The target is the Death on curing protein from Haloarculaceae.

Target sequence: MTNDPDLPTPDEIITIHDEIEDVYDLKYTGAAVAAPRLELRNILEEVEEYDGTFLRAAALLRNVLTAHLFEDANKRTSWTVTAFYLESRGAEPAVTDKDEVEKVLKRVRRYDVEELADWLAEGEIDRERLQ

Starting nanobody, numbered sequentially along its chain: QVKLQQSGGGLVQPGGSLRLSCAASESDFISLIMGWYRQAPGNQRELVATINIFGRARYADSVKGRFTISRDNAKNTVYLQMNNLEPGDTAVYYCNLTMIVKNFITRKYWGQGTQVTVSS

Structure prediction before any mutation:
């Protein structure tokens, strides 16, 4: 029974999403799936299989985003949860360009976890795949 | 734009207590981490404590067991309870807020600073 205490729990991820709904006055709210807490628990178990802060951050980003757990704001929720995890680990994303962040998140399935980890840690990514 | 307003500093005798407050103005943001740093004359600014949105706190070794950080999310306010103060705690204390603003960017904001002086 070992887990990363800096990773958010399923309820914490849902809380972050609820905050995003309120801050951005989203038109569509709530979960897009029947059991979001169960799916988040499974996601977090998979994330813990990676070793290292940026690999876990990238897995968290990719898995929360691709699970499409919510009716809206899946990109913002996945990014915010990832930034929260990085800050809890004393780190931050190397990426400073908001347009690039959005482009990568829209195309997240084109990159594996290791490529996304390099992007978060050092800002390095194959930008030709953003076309 | 977020403004941070600090209060609660002052002069206290060794062994005494102070409580610092830092309130953020309302704005469209999600506050991830709030914290306290301090800077004594002639020294670099150092981390004192941080607390995330869920109440999980971290402390510098020099203040563990004496200082307690807390936050009130409804008021966008972070507090630092400082007990058993020592002359080495004398510094200007700064609150810090790290947030996600719209457009996926993290930003850090700093309070104006408040003097804490521990002197017999």
């Amino acid at each position: 029974m070992t887990n990363d205490p800096d990773l958010p729990t399923p309820d914490e991820i849902i809380t972050i999403h609820d905050e995003i709904e309120d801050v951005y006055d989203l038109k569509y709210t709530g979960a897009a799936v029947a059991a979001p807490r169960l799916e988040l628990r499974n996601i977090l178990e998979e994330v813990e299989e990676y070793d290292g802060t940026f690999l876990r951050a990238a897995a968290l980003l990719r898995n929360v985003l691709t699970a499409h757990l919510f009716e809206d704001a899946n990109k913002r929720t996945s990014w915010t949860v990832t930034a929260f995890y990085l800050e809890s680990r004393g780190a931050e994303p190397a990426v400073t360009d908001k347009d690039e962040v959005e482009k990568v998140l829209k195309r997240v399935r084109r990159y594996d976890v290791e490529e996304l980890a390099d992007w978060l840690a050092e800002g390095e990514i194959d930008r030709e795949r953003l076309q | 734009q977020v403004k941070l307003q600090q209060s609660g500093g002052g002069l206290v005798q060794p062994g005494g207590s102070l409580r610092l407050s830092c309130a953020a103005s309302e704005s469209d943001f999600i506050s991830l981490i709030m914290g306290w740093y301090r800077q004594a004359p002639g020294n670099q600014r150092e981390l004192v404590a941080t607390i995330n949105i869920f109440g999980r706190a971290r402390y510098a070794d020099s203040v563990k067991g004496r200082f307690t950080i807390s936050r009130d999310n409804a008021k966008n306010t972070v507090y630092l309870q400082m007990n058993n103060l020592e002359p080495g705690d004398t510094a200007v204390y700064y609150c810090n807020l790290t947030m996600i603003v719209k457009n996926f960017i993290t930003r850090k904001y700093w309070g104006q600073g408040t003097q804490v002086t521990v002197s017999s």

All structures and binding outcomes here are computed, and none has been checked by experiment.

What happens when the binder's CDR1 takes a swap of I to T at position 30?

Prediction: The swap is predicted to impair binding, so the starting design remains the incumbent, the best so far. Binder I30 rests against target I20 and V23, while the mutant cannot be placed with confidence. A smaller, more polar side chain probably covers this hydrophobic stretch of helix less well.

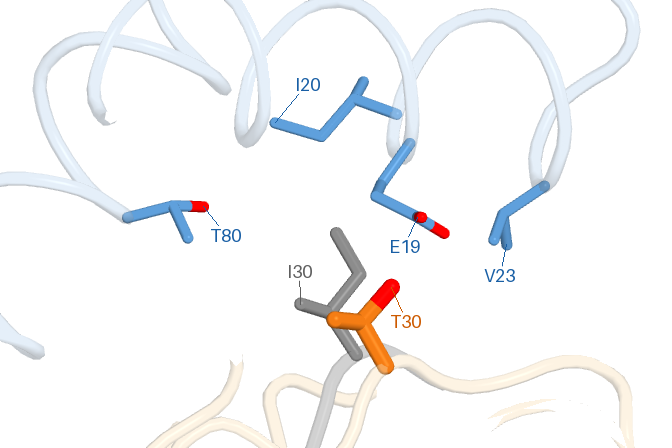
The swap of I to T at position 30, with the old side chain gray, the new one orange, and target E19, I20, V23 and T80 blue. Dashes in these pictures mark polar contacts in a single prediction; the text counts only contacts that most of the models share.

How does N to R at position 52, in CDR2, compare?

Prediction: Computed binding is about the same, and the incumbent stays. Binder N52 touches target F84. R52 keeps that contact and adds a salt bridge to target E12 and hydrogen bonds to the backbone of P5, D6 and L7. Binder R56 already serves much of this site, which may be why another arginine brings no clear gain.

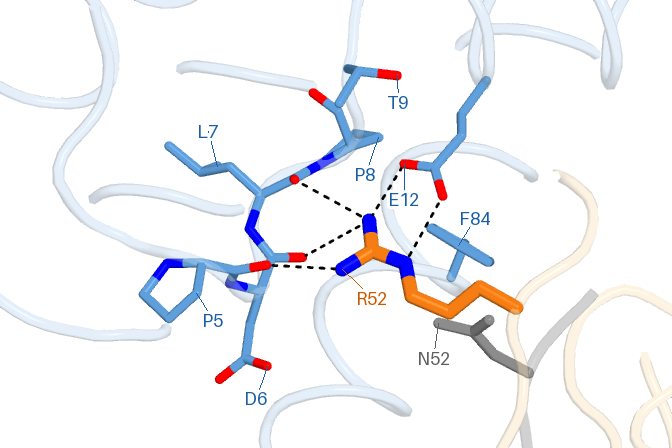
N to R at position 52, beside target P5, D6, L7, E12 and F84.

What comes of combining F to W at position 54, R to L at position 58, K to E at position 102 and N to V at position 103?

Prediction: The combination is computed to be unfavorable and is dropped. In the incumbent's CDR2, F54 lies against target E12, T15 and I16, and R58 forms a salt bridge with target D6. In CDR3, K102 meets target Y24 and N103 meets target K98. Leucine cannot keep the salt bridge, but with no reliable structure and several swaps at once, the cause stays open.

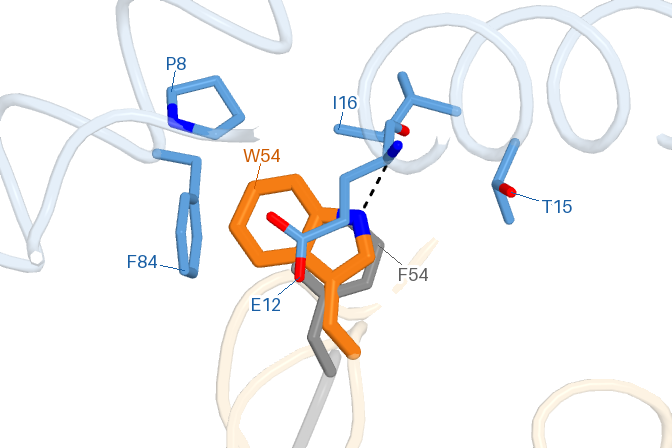
F to W at position 54, near target E12, T15, I16 and F84.

Does L to Y at position 32, in CDR1, make a difference?

Prediction: Modelled binding is essentially unchanged, so L32 stays. The leucine sits against target F84, which the tyrosine only grazes. Meanwhile, binder S31 gains contact with F84 and a hydrogen bond to target E19, perhaps offsetting the loss.

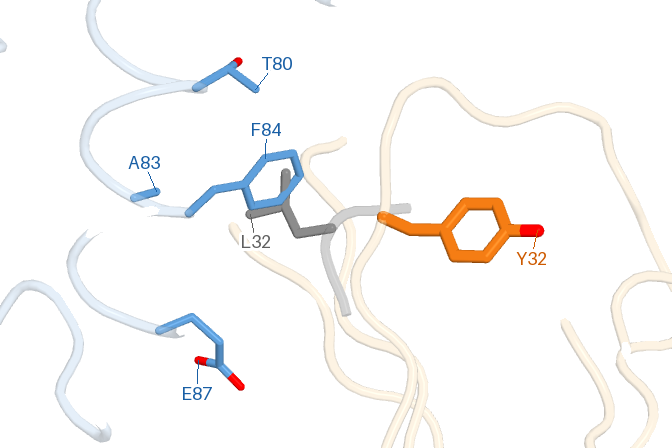
L to Y at position 32, with target T80, A83, F84 and E87.

What about T to L at position 106, in CDR3?

Prediction: This swap is computed to be neutral and is not kept. Binder T106 has no consistent partner, and leucine only brushes target A83, E87, E92 and P93, probably burying little surface. Nearby, binder N103 trades target K98 for hydrogen bonds to Y24 and R76, while binder K102 loses target Y24.

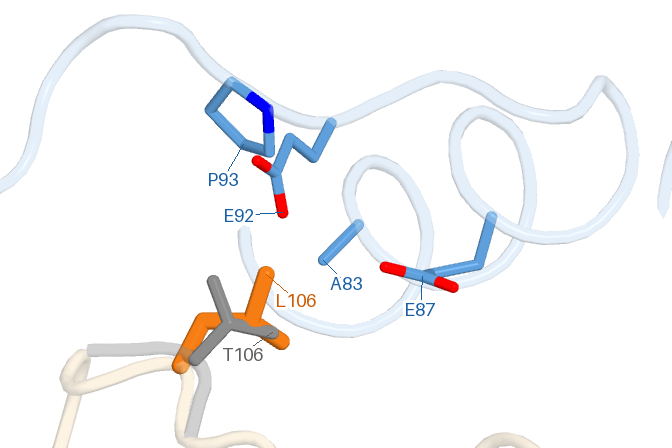
T to L at position 106, with target A83, E87, E92 and P93.

How does the binder fare with N to I at position 52 and F to H at position 104?

Prediction: The pair is predicted to impair binding, and the incumbent stands. Binder F104, in CDR3, nestles among target R76, W79, V101, E102 and L105, with a backbone hydrogen bond to W79. The more polar histidine may suit this pocket poorly. However, the mutant has no dependable placement, and replacing binder N52 beside target F84 could also matter.

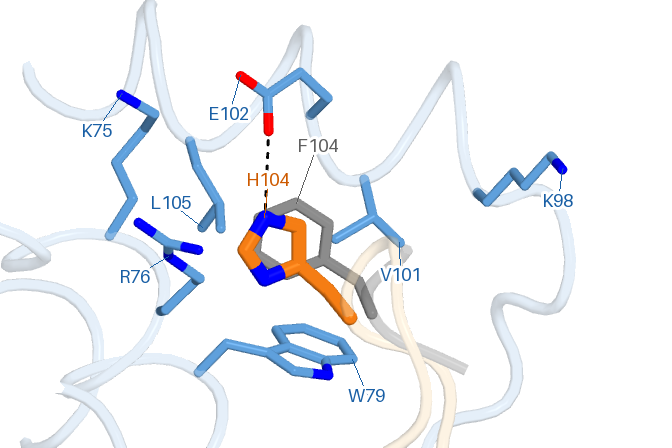
F to H at position 104, among target R76, W79, V101, E102 and L105.

What follows from F to K at position 29, F to Q at position 54, R to Y at position 56 and T to I at position 98?

Prediction: This mutant is computed to be strongly unfavorable and is discarded. In the incumbent, R56 forms a salt bridge with target E12 and hydrogen bonds to the backbone of P5 and L7, a network tyrosine could hardly reproduce. The swaps also remove binder F54's ring and alter F29, which skims target V23, and T98, which touches target E87. With no trustworthy pose, their effects cannot be separated.

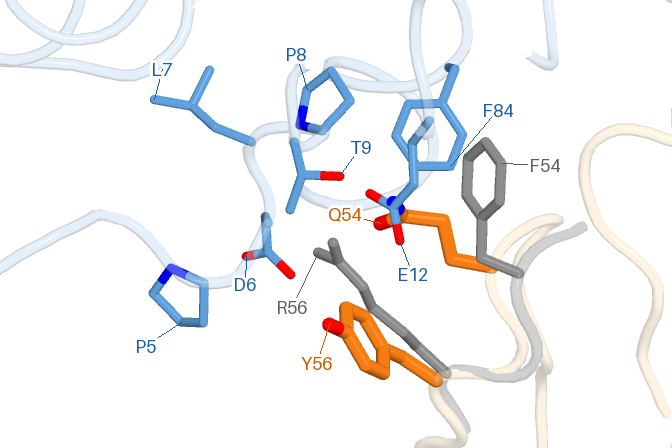
F to Q at position 54 and R to Y at position 56, laid onto the incumbent's pose near target P5, L7, E12 and F84.

What if CDR2 receives both I to Y at position 53 and F to H at position 54?

Prediction: Together they are predicted to impair binding greatly, and neither is kept. Binder I53 only grazes target F84, while F54 covers the helix bearing target T15 and I16. No convincing complex emerges. Added bulk at 53 or added polarity at 54 could disturb this largely hydrophobic patch.

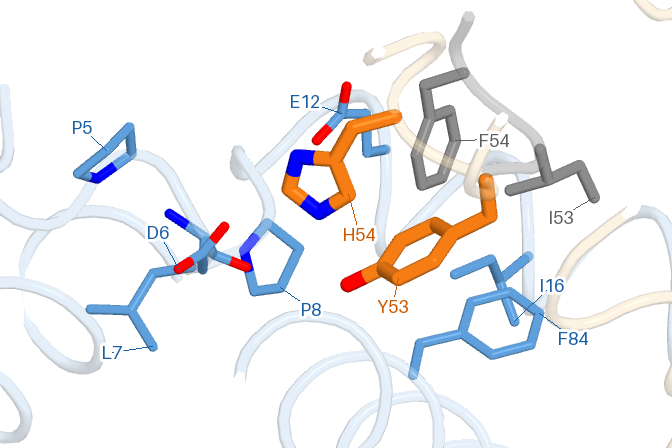
I to Y at position 53 and F to H at position 54, near target P8, E12, I16 and F84.

How do K to S at position 102 and F to R at position 104 work out?

Prediction: The computed effect is unfavorable, leaving the incumbent in place. The mutant's position on the target is uncertain. Serine may be too short to reach target Y24, and arginine would bring positive charge into a partly hydrophobic pocket bordered by target R76.

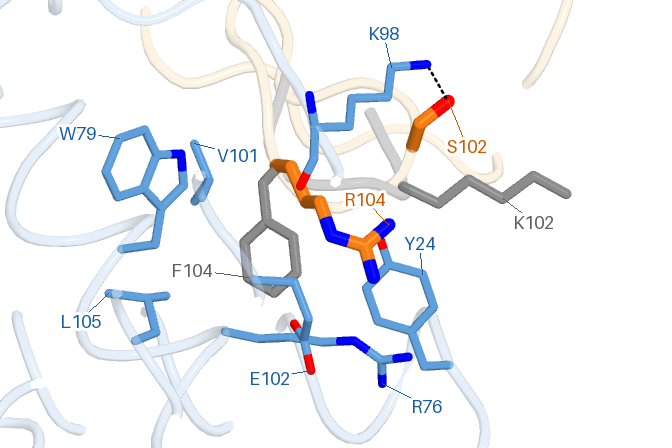
K to S at position 102 and F to R at position 104, with target Y24, R76, W79 and V101.

What does F to N at position 104 do alone?

Prediction: It is predicted to impair binding, so F104 stays. The mutant finds no well-defined pose, and here a single swap is responsible. Small, polar asparagine presumably cannot replace the ring's packing against target W79, V101 and L105.

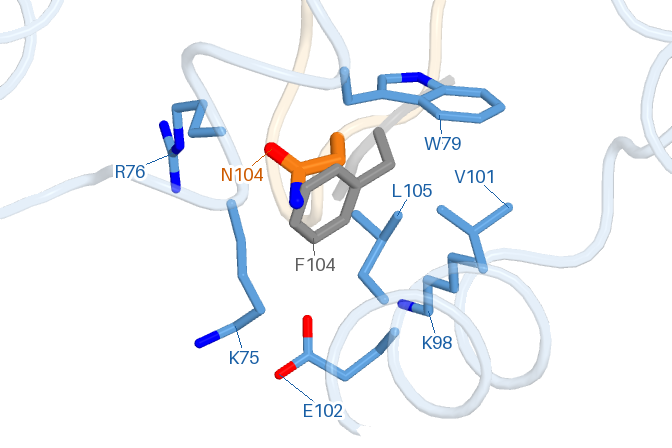
F to N at position 104, among target R76, W79, V101 and L105.

Where do I to T at position 53, F to L at position 54, N to G at position 103 and F to L at position 104 lead?

Prediction: The set is computed to be unfavorable and is left behind. Leucine stays hydrophobic but lacks the flat rings that met target I16 and W79, and glycine may loosen CDR3 near target K98. These are only possibilities, since the mutant cannot be reliably positioned.

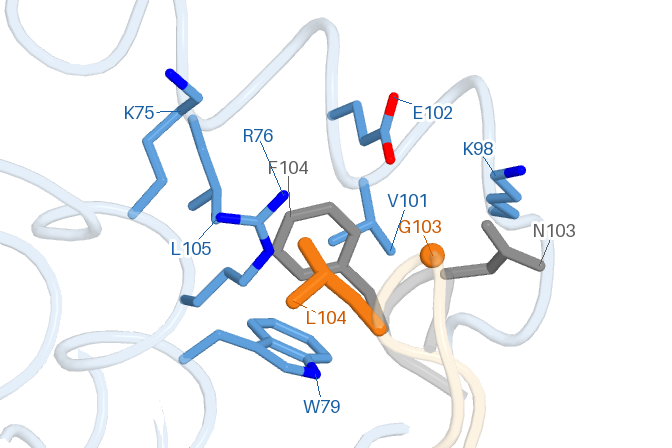
N to G at position 103 and F to L at position 104, with target R76, W79, K98 and V101.

What is the effect of T to F at position 106?

Prediction: The swap is predicted to improve binding greatly, and this mutant becomes the incumbent. Where threonine had no steady partner, F106 lies against target T80 and A83. Binder M99 also gains contact with target T80, A83 and F84, although binder I30, K102 and N103 lose target I20, Y24 and K98, respectively. The ring seems to cover helix surface that leucine could only brush.

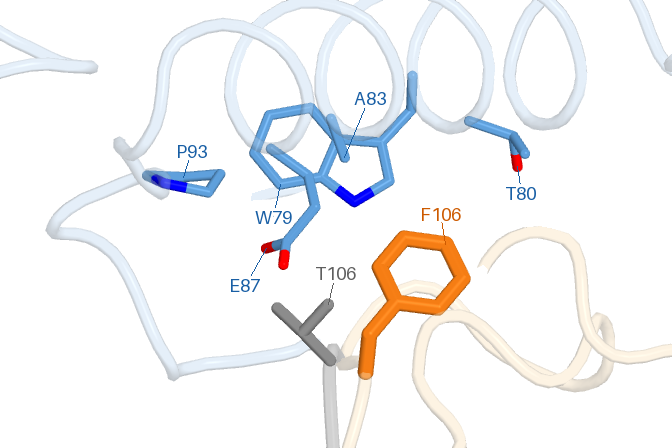
T to F at position 106, with target W79, T80, A83, E87 and P93.

How does this incumbent respond to I to N at position 33, N to D at position 103, F to W at position 104 and F to H at position 106?

Prediction: These swaps are predicted to impair binding and are not adopted. Binder N33, in CDR1, adds a hydrogen bond to target E87, D103 stays at the fringe of target Y24, and W104 still occupies the pocket. Binder H106 leaves target T80 and A83 for E87 and a hydrogen bond to E92. The new polar contacts may not repay the lost packing, though no swap is tested alone.

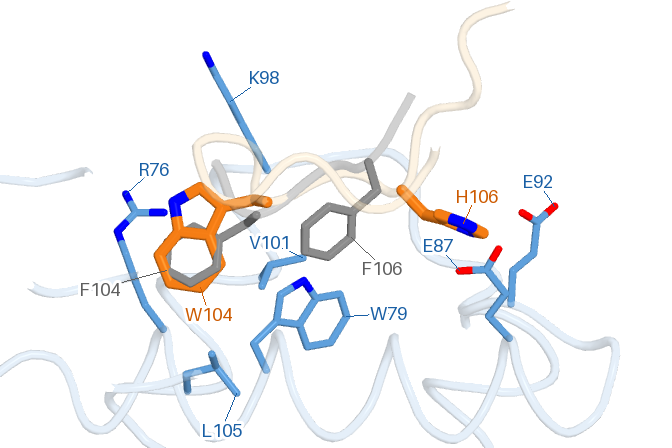
F to W at position 104 and F to H at position 106, with target W79, E87, E92 and V101.

What results from F to V at position 54 with F to Y at position 104?

Prediction: The pair is computed to be favorable, and both swaps pass into a new incumbent. Binder V54 keeps the ring's contacts with target E12, T15, I16 and F84. Y104 fills the pocket and, in this model, hydrogen bonds to target E102. The pose shifts, bringing binder I30 onto target I20 and V23 and binder L32 onto target A83, while binder I33, T98 and M99 lose some packing. Either swap, or the resettling they cause, could explain the gain.

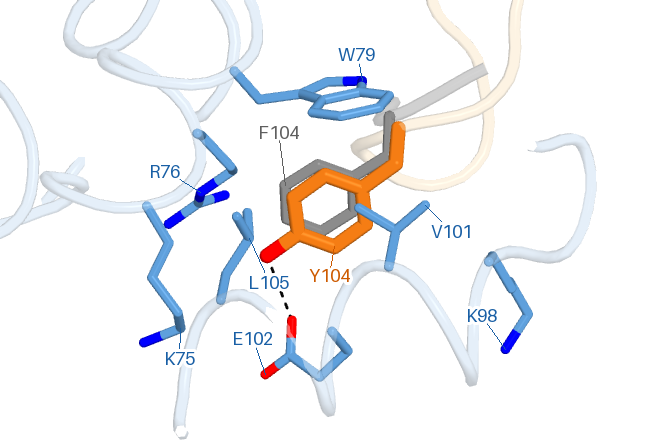
F to Y at position 104, among target R76, W79, V101, E102 and L105.

What happens with F to Y at position 29, M to A at position 99, K to E at position 102 and N to E at position 103?

Prediction: This mutant is predicted to improve binding and takes over as incumbent. Binder Y29 only skims target V23 and Y24, and position 99 has no steady contact before or after. Binder E102 replaces a positive charge beside target K98. Binder E103 touches target Y24 and forms salt bridges with R76 and K98, despite lying near the target's own E102. Better charge matching is a plausible reason, but the credit belongs to the set.

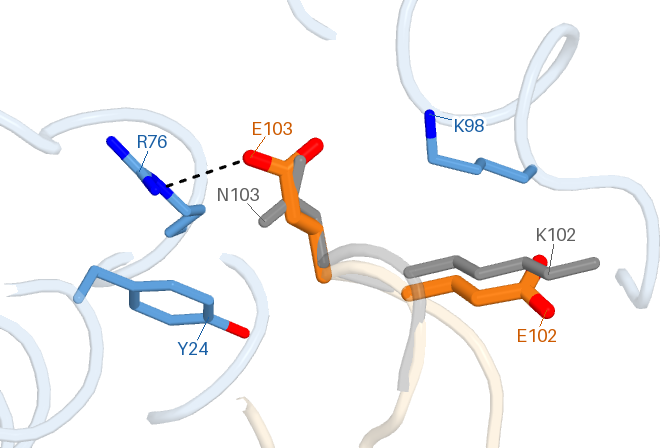
K to E at position 102 and N to E at position 103, with target Y24, R76 and K98.

How does I to R at position 33 fare?

Prediction: Computed binding holds level, so I33 stays. Arginine keeps the contact with target E87 and adds a salt bridge, and binder F106 also reaches E87. Elsewhere, binder V54, R56 and I100 lose contacts with target T15, L7 and T80, respectively, which may cancel any benefit.

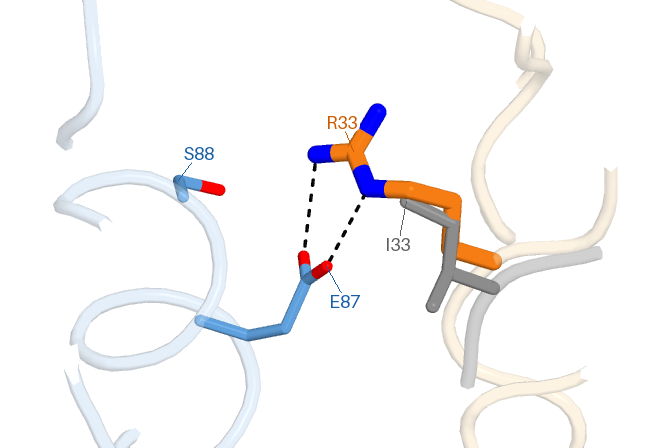
I to R at position 33, beside target E87 and S88.

What does E to S at position 103 change?

Prediction: The swap is computed to be about neutral, and the incumbent keeps E103. Serine still touches target R76 but gives up Y24 and the salt bridges. It also removes the like charge near target E102, so attraction and repulsion may have roughly balanced. The bridges appear dispensable.

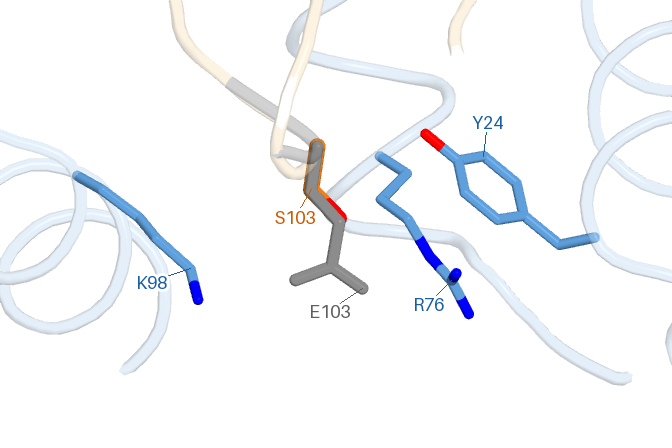
E to S at position 103, with target Y24, R76 and K98.

The overall best design carries Y29, V54, A99, E102, E103, Y104 and F106, which together are predicted to improve binding greatly over the start, with a confidently modelled interface.

Final sequence: QVKLQQSGGGLVQPGGSLRLSCAASESDYISLIMGWYRQAPGNQRELVATINIVGRARYADSVKGRFTISRDNAKNTVYLQMNNLEPGDTAVYYCNLTAIVEEYIFRKYWGQGTQVTVSS

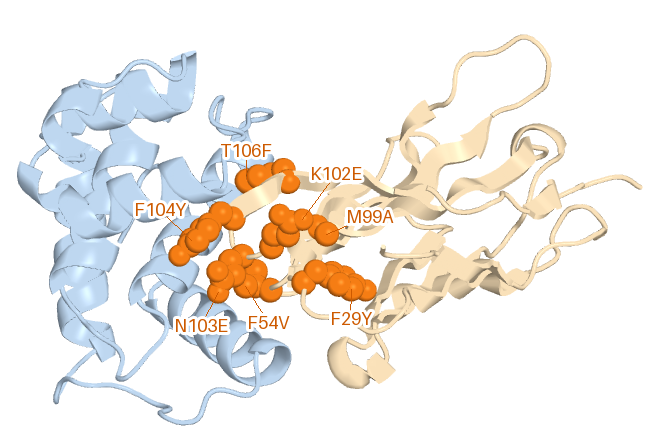
The whole final complex, with the target pale blue, the binder pale orange and the side chains that differ from the start as orange spheres.

Against this target, the predictions favor aromatic anchors in CDR3. Binder position 104 suits F or Y in the pocket formed by target R76, W79, V101 and L105. Position 106 suits F, the clearest single gain, which ends up against target W79, A83 and P93. Hydrophobic I30 covers target I20 and V23, while V or F at binder position 54 covers target T15, I16 and F84. The best model also retains binder R56 and R58 opposite target E12 and D6, and accommodates acidic residues near target R76 and K98, though serine does about as well at 103.

The predictions argue against small polar replacements at binder positions 30 and 104. Mutants with H, R, L or W at 104, H at 106, or W, Q, H or L at 54 also fare worse, but always alongside other swaps, so those warnings are softer. Extra salt bridges alone bring no clear computed gain, and well-fitted hydrophobic packing looks like the better first priority.